The target was a JAB domain-containing protein from Metallosphaera, or possibly one domain of it. The site was a surface of helices, strands and loops that mixed hydrophobic and charged side chains, and the binder was an antibody Fv.

Target sequence: MVHIKEKCGIIWNNRLIEIKNISSGSHDFLMDPEQFYRYIDGIQAIVHSHTELCSPSEEDLENMKVWRIPWIIASKSCIAAYLVTDVGVTQISIDPLFLEELKDFVMHLP

Starting Fv: VH: EVQLVESGAEVVKPGASVKMSCKASGYTSTDSFIHWIKQTPGQGLEWIGAIFLPIGKTSYTQKFKVKATLTSDKSSSTAYMQLSSLTSEDSAVYFCARSPPGNPSLLGYWGQGTSVTVSS VL: DIVMTQSPASLTVSLGQRATISCRASKSLRGVVGTTLHWYQQRPGQPPKLLIYLVSILESGVPARFNGSGSGTDFTLNIHPVEEEDAATYYCQHFNRGLITFGSGTKLEIK

Predicted starting complex, target first:
Amino acid sequence: MVHIKEKCGIIWNNRLIEIKNISSGSHDFLMDPEQFYRYIDGIQAIVHSHTELCSPSEEDLENMKVWRIPWIIASKSCIAAYLVTDVGVTQISIDPLFLEELKDFVMHLP
Amino acid sequence: EVQLVESGAEVVKPGASVKMSCKASGYTSTDSFIHWIKQTPGQGLEWIGAIFLPIGKTSYTQKFKVKATLTSDKSSSTAYMQLSSLTSEDSAVYFCARSPPGNPSLLGYWGQGTSVTVSS
Amino acid sequence: DIVMTQSPASLTVSLGQRATISCRASKSLRGVVGTTLHWYQQRPGQPPKLLIYLVSILESGVPARFNGSGSGTDFTLNIHPVEEEDAATYYCQHFNRGLITFGSGTKLEIK
């Protein structure tokens, strides 16, 4: 079975910017702070990959509460965006014109 | 329970400079922006600029690039704004505001404002 | 770059009625995911307070009588029913490429 490290990135000024995942684990991610800080002033959303399902993990939900920014989860089979609010987790729409770039982001996952 | 405490009111003469502070206290992440906003009587809110506390990265509205200088002290969680070459047009209340981590667009916490009066 | 225009500049509304405040952007604010259009309330003598973010999401502690909507260039803040504590100035705000722009403001008075 192949151990797959999650990919991560941001939406910055309407563009996907891939950020190096420096996490040592297979079920989490940690964005390279040097790369992340370069783009922090124009950030619109967080992006990361899952292997199969696009529902947020328990850890994803905790981060979404703190960051208060839209969160995109992508896999080869699905792409979904979420926002945590006072009333819970809400799935939100992604601009269809951007879906091709998100598909390219996950294309080379096993 | 984030609080932003701004420095006290200033009465200054034309041509002088003033430096005000905005100190964050209570529990919070340090990885966010401190924004500065001008409000003159009878006018709306005018964004001046922001500073990202961890590394001191700044951005300004073009109008304020010469007038304002933003700095920070990481160890005390304090942001500073200096206004130079003061005129009566600089008389206003100046607010600081703080964004949550990862979302510089939200001004979720606001200071009480620093009143600056420029008089001859 | 983007100019945010609010209308009306002021309005007077009776207790229990509906107040409607418009915010118009000079260009579409449509983003990849969501729209960074926020609303602030400033009561007399107080700093502004975040009221609504991302067009329609209520900030914690904000009563359900506040409602945000809109898309593209046209956004609306509704208050129904209006209460005495709602007497304030309301600002919309956009964020683009690291820069914040506030709307012109709308003063709400209660009669």

All structures and effects on binding described here were inferred by computation, not observed. Binder residues are marked HC (heavy chain) or LC (light chain), and unmarked residues belong to the target. Numbering runs sequentially along each chain. Each mutant was built on and compared with the reference, the best design up to that point.

The first mutant, LC R30->T with LC T36->H, was predicted to boost binding. LC T36 had made no lasting contact, whereas histidine reached Q44 and I69 and hydrogen-bonded to the Q44 backbone. This plausibly outweighed the lost salt bridge between LC R30 and D95, although the edits were not tested separately. Both entered the reference.

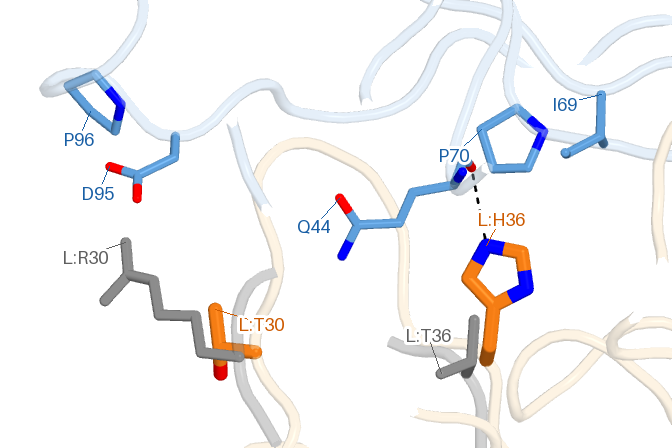
LC T36->H and LC R30->T near Q44, I69 and D95, with old side chains gray, new ones orange and target residues blue. These views use one predicted model apiece and draw its polar contacts as dashes; the text counts only contacts that most of the models share.

Combining HC F52->D, HC P104->L and HC L106->Y gave a large predicted loss. In the reference, HC F52 lay against Y37 and I40, HC P104 against D41 and I43, and HC L106 against R68. The mutant could not be placed reliably on the target, so the cause was uncertain, though a carboxylate would be a poor match for Y37 and I40.

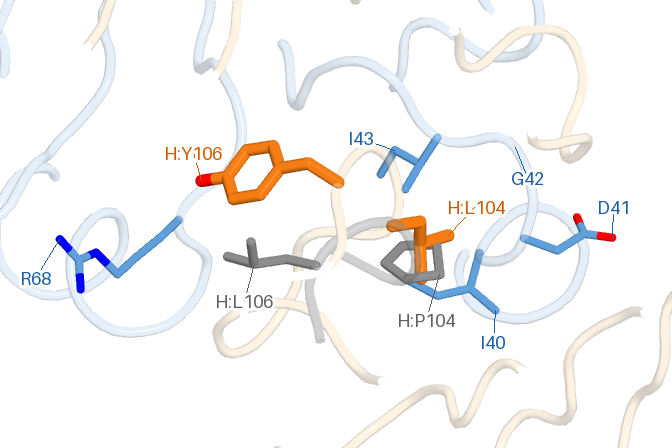
HC P104->L and HC L106->Y with D41, I43 and R68.

A mutant carrying HC P101->L, HC P104->L and LC S60->T ranked worse. HC L101 made firmer contact with W67, and LC T60 preserved the hydrogen bond to D86, but HC L104 no longer reached I43. Removing two prolines may also have loosened CDR-H3.

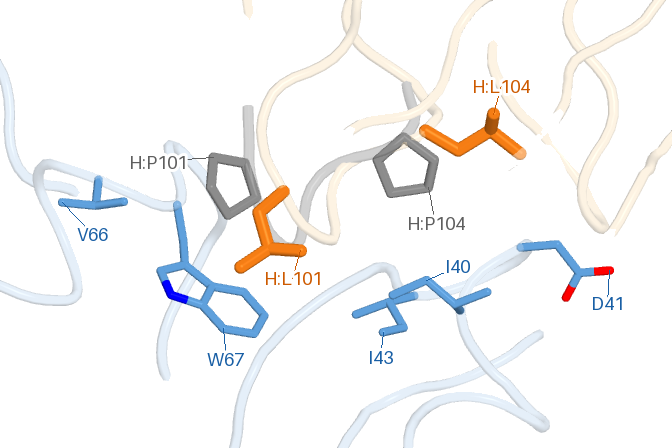
HC P104->L and HC P101->L with D41, I43, V66 and W67.

With LC V32->Y and LC Y53->Q, predicted affinity hardly moved. The new tyrosine retained valine's contacts, spread onto residues including I72 and L102, and hydrogen-bonded to E101. LC Q53, however, gave up the old ring's packing against R68. Gains and losses may have cancelled, and neither edit was kept.

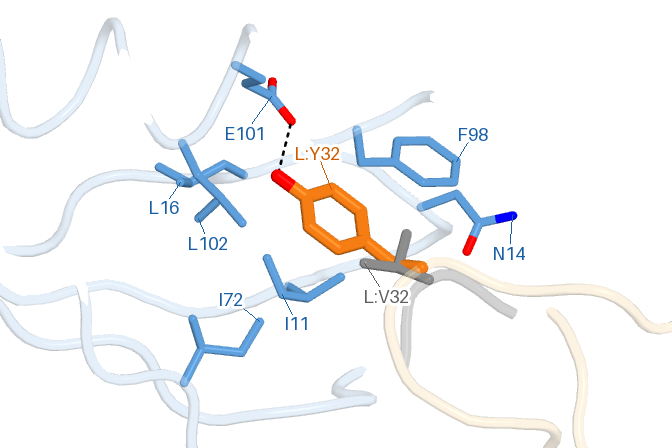
LC V32->Y among I11, N14, F98, E101 and L102.

The pair LC R97->S and LC G98->E ranked level with the reference and was set aside. Serine hydrogen-bonded to N13 as arginine had. Glutamate added packing against D41, but brought two negative charges together, perhaps offsetting any benefit.

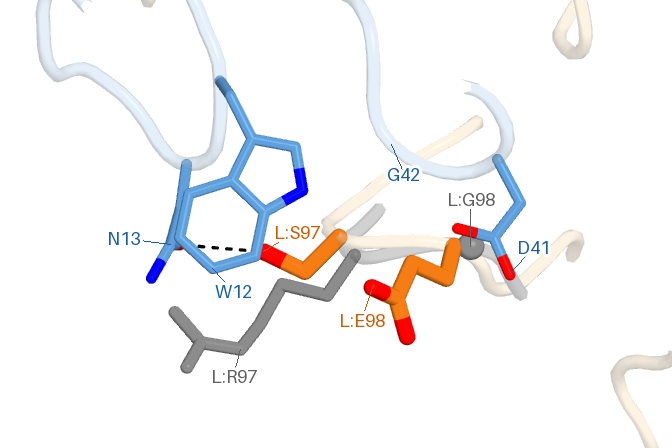
LC G98->E and LC R97->S beside N13, D41 and G42.

After HC F52->K and LC L54->M, predicted affinity fell. Methionine covered P70 and L83 just as leucine had, while lysine kept Y37 but lost I40. The likelier cause was therefore the exchange of an aromatic ring for a flexible, charged chain on a hydrophobic helix face.

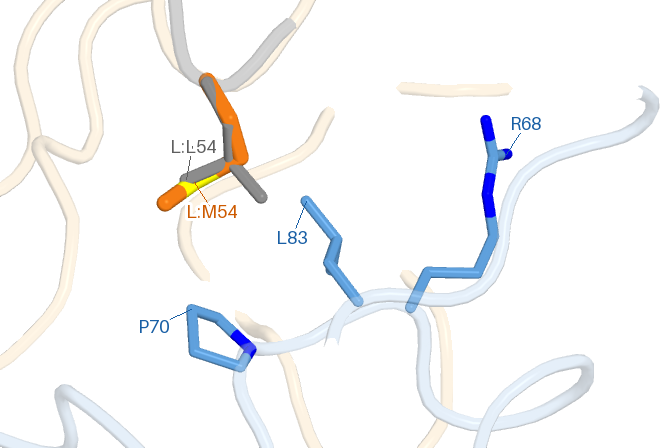
LC L54->M beside R68, P70 and L83.

Together, LC H36->S and LC S60->H were predicted to diminish binding. LC H60 maintained the hydrogen bond to D86 and added packing there. Serine at LC 36 seemed too short to reach Q44 and I69, and both the packing and the backbone hydrogen bond disappeared.

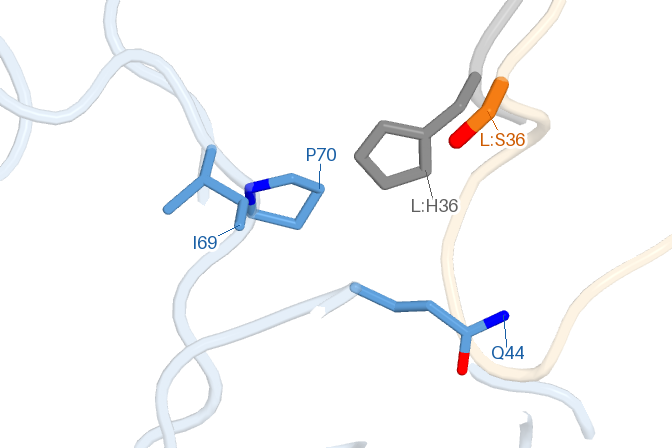
LC H36->S with Q44, I69 and P70.

The mutant with HC P101->F and LC H36->N ranked worse. Phenylalanine settled against W67, which proline had only grazed, but asparagine merely brushed I43 and reproduced none of histidine's contacts. Elsewhere, HC F52 shifted off I40 toward P33 and F36, so the cost may have been shared between the chains.

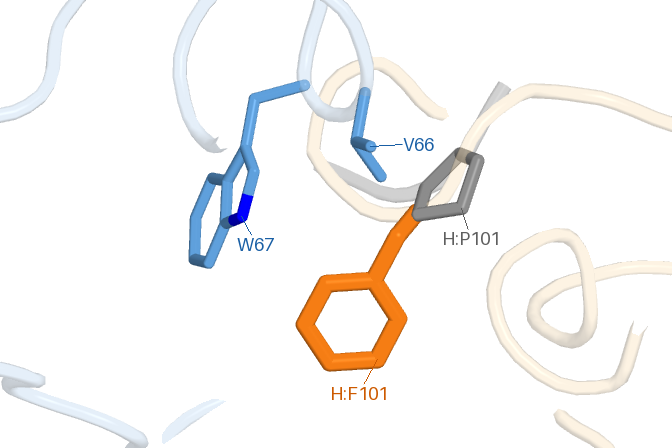
HC P101->F beside V66 and W67.

Introducing HC I55->W, HC P104->I and LC G98->Y produced a predicted loss. Tryptophan found no partner beyond Y37, which HC I55 already touched, and tyrosine added packing on W12 and D41. HC I104 held D41 but not I43. Extra bulk did not pay here, possibly because the loop needed its proline.

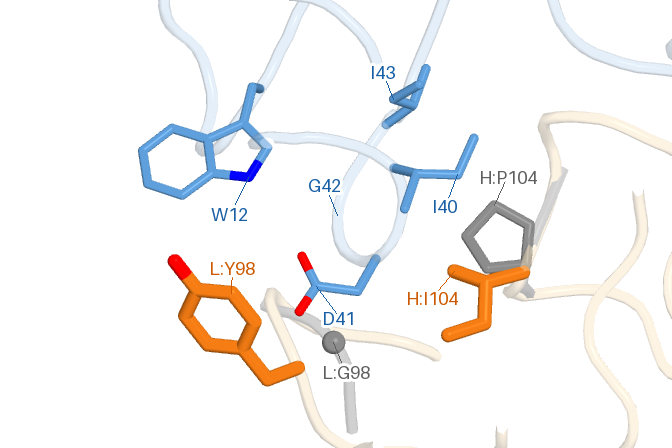
HC P104->I and LC G98->Y with W12, D41 and I43.

When HC P104->S, LC G34->F and LC L54->G were combined, predicted affinity fell. Serine exchanged proline's packing on D41 and I43 for a hydrogen bond to the D41 backbone. LC F34 took over the P70 and L83 surface vacated by LC L54. Either the polar bond or the relocated packing may have been a poor substitute, and the combination could not show which.

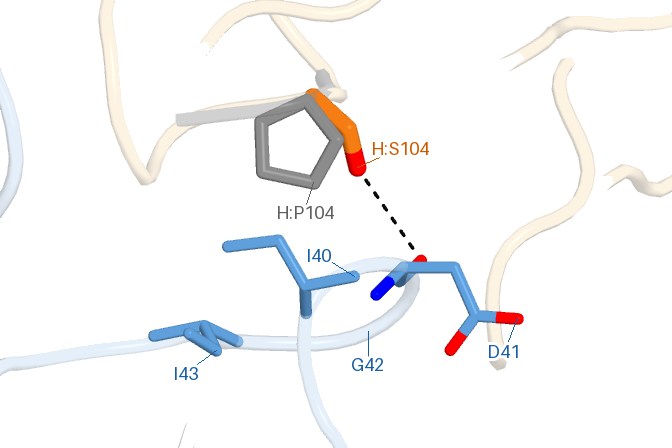
HC P104->S beside I40, D41, G42 and I43.

The edits HC G102->P and LC R97->N brought a predicted gain. Glycine had only skimmed a hydrophobic patch formed by I40, I43, W67 and I69, whereas proline rested on W67 and may have stiffened CDR-H3. LC N97 stayed against N13 without arginine's hydrogen bond. Both edits were carried into the new reference.

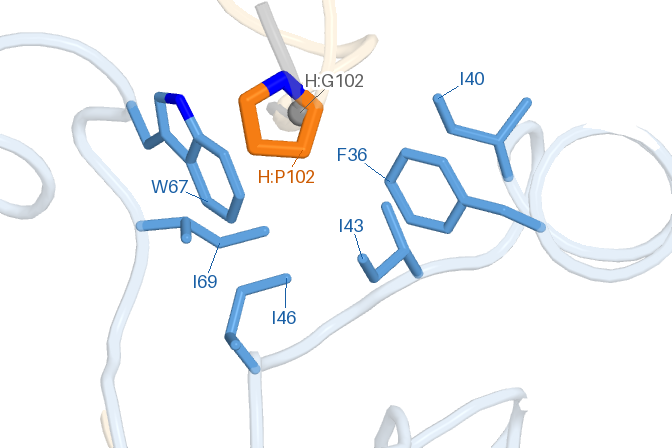
HC G102->P among I40, I43, W67 and I69.

With HC P102->F, LC L54->F and LC G98->K, predicted affinity rose, and this mutant became the reference. Where proline had reached only W67, HC F102 spanned F36, I40 and W67, a natural setting for an aromatic ring. LC F54 kept P70 and L83, though not I69. LC K98 lay against D41 and formed a main-chain hydrogen bond with it, but no salt bridge. HC S59 also gained a hydrogen bond to D41. Filling the hydrophobic patch was an attractive explanation, but no edit could be credited alone.

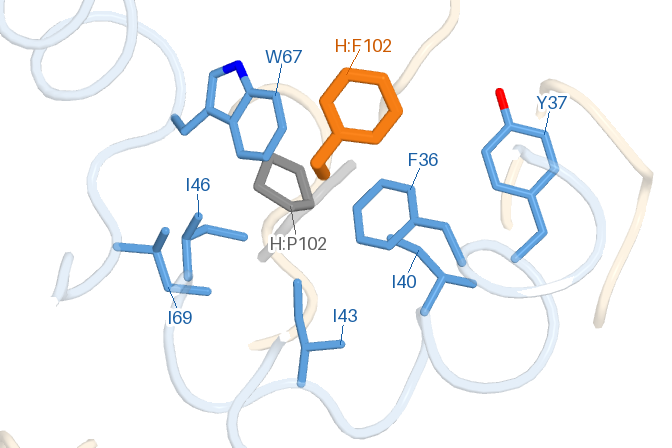
HC P102->F among F36, I40, I43 and W67.

Pairing HC D31->G with LC F95->Q was predicted to diminish binding. HC D31 had had only a glancing contact with Y37 to lose, although HC P54 also came away from that residue. Glutamine replaced the packing of LC F95 on G42 with a hydrogen bond to the D41 backbone. A flat ring may have been better suited to the surface a glycine leaves open.

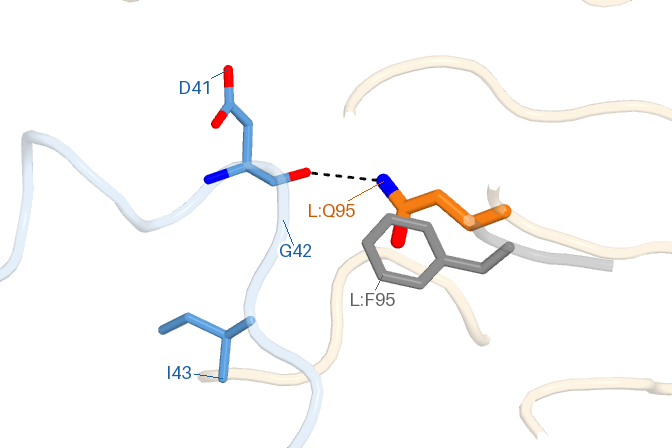
LC F95->Q beside D41, G42 and I43.

The mutant bearing HC F52->G and HC N103->A ranked far worse. Glycine abandoned Y37 and I40, and alanine could not supply asparagine's hydrogen bonds to the backbone of W67 and R68. HC P100 and HC P101 also lost their packing on R68 and V66. Weakening two separate anchors at once probably explained the size of the drop.

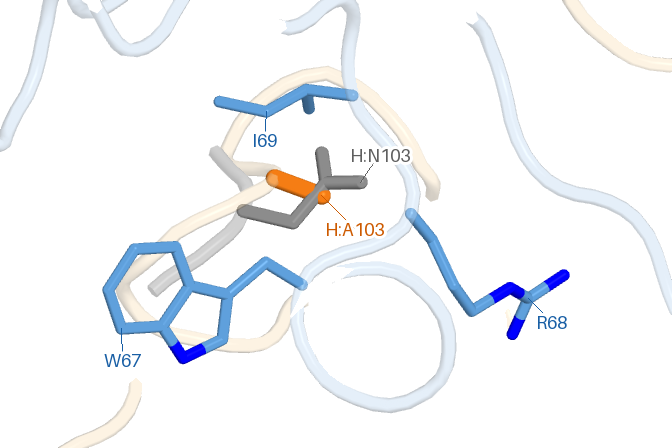
HC N103->A with W67, R68 and I69.

For LC V32->R, LC H36->N and LC K98->L, the result was a predicted loss. Arginine retained valine's contacts and added a salt bridge to D95 and a hydrogen bond to the N14 backbone. Leucine preserved lysine's contacts with D41, though without its complementary charge. Asparagine again failed to engage Q44, making the removal of histidine the leading suspect.

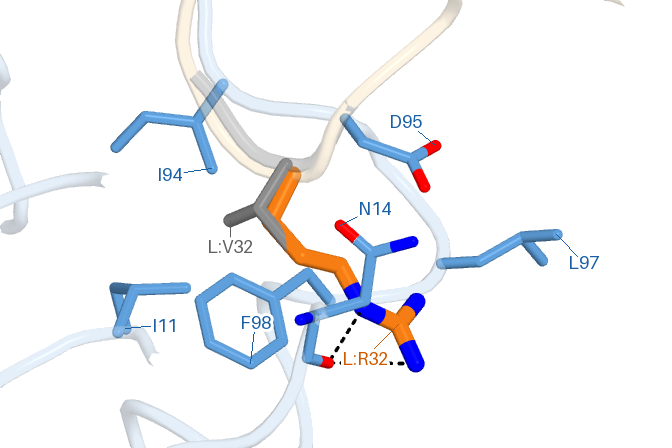
LC V32->R among I11, N14, D95 and F98.

On making HC F52->S and LC Y53->D, predicted affinity fell. Serine lost Y37 and scarcely reached I40. Aspartate formed a salt bridge with R68, but surrendered tyrosine's packing there and its hydrogen bond to the V84 backbone. The new charge pair apparently could not compensate for two missing rings.

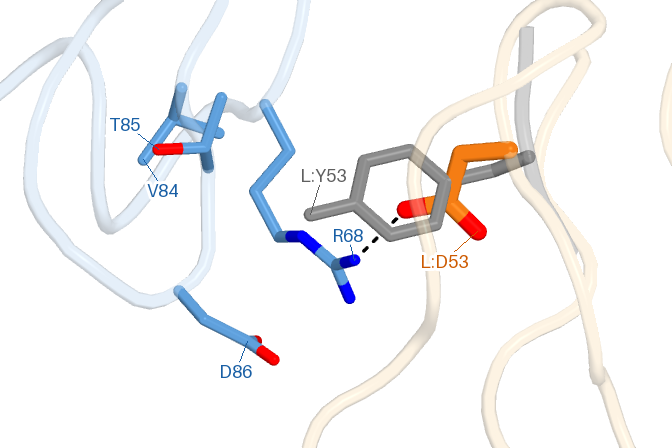
LC Y53->D beside R68, V84, T85 and D86.

The best design was thus the twelfth mutant, which ranked far better than the starting Fv in predicted binding. Its net edits were HC G102->F, LC R30->T, LC T36->H, LC L54->F, LC R97->N and LC G98->K.

Final Fv: VH: EVQLVESGAEVVKPGASVKMSCKASGYTSTDSFIHWIKQTPGQGLEWIGAIFLPIGKTSYTQKFKVKATLTSDKSSSTAYMQLSSLTSEDSAVYFCARSPPFNPSLLGYWGQGTSVTVSS VL: DIVMTQSPASLTVSLGQRATISCRASKSLTGVVGTHLHWYQQRPGQPPKLLIYFVSILESGVPARFNGSGSGTDFTLNIHPVEEEDAATYYCQHFNNKLITFGSGTKLEIK

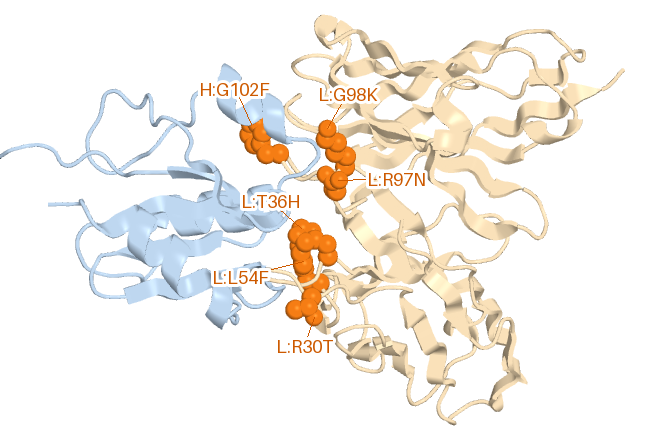
The final complex, with the target pale blue, the binder pale orange and side chains that differ from the start as orange spheres.

Overall, the predictions favored aromatic coverage of the target's hydrophobic helical surface, with HC F52 on Y37 and I40, and HC F102 among F36, I40 and W67. They also favored polar side chains able to reach the target backbone, namely LC H36 at Q44 and HC N103 at W67 and R68. Around these, the preferred design kept proline at HC 101 and HC 104, and rings at LC 53, LC 54 and LC 95, against R68, the P70 and L83 patch, and G42 respectively. Near the acidic D41, it carried lysines at HC 57 and LC 98.

Because edits always came in groups, the best-supported warnings were those that recurred. The predictions disfavored every mutant that put a small or charged residue at HC 52, shortened LC H36 or replaced HC P104, and extra bulk or a new salt bridge elsewhere did not rescue them.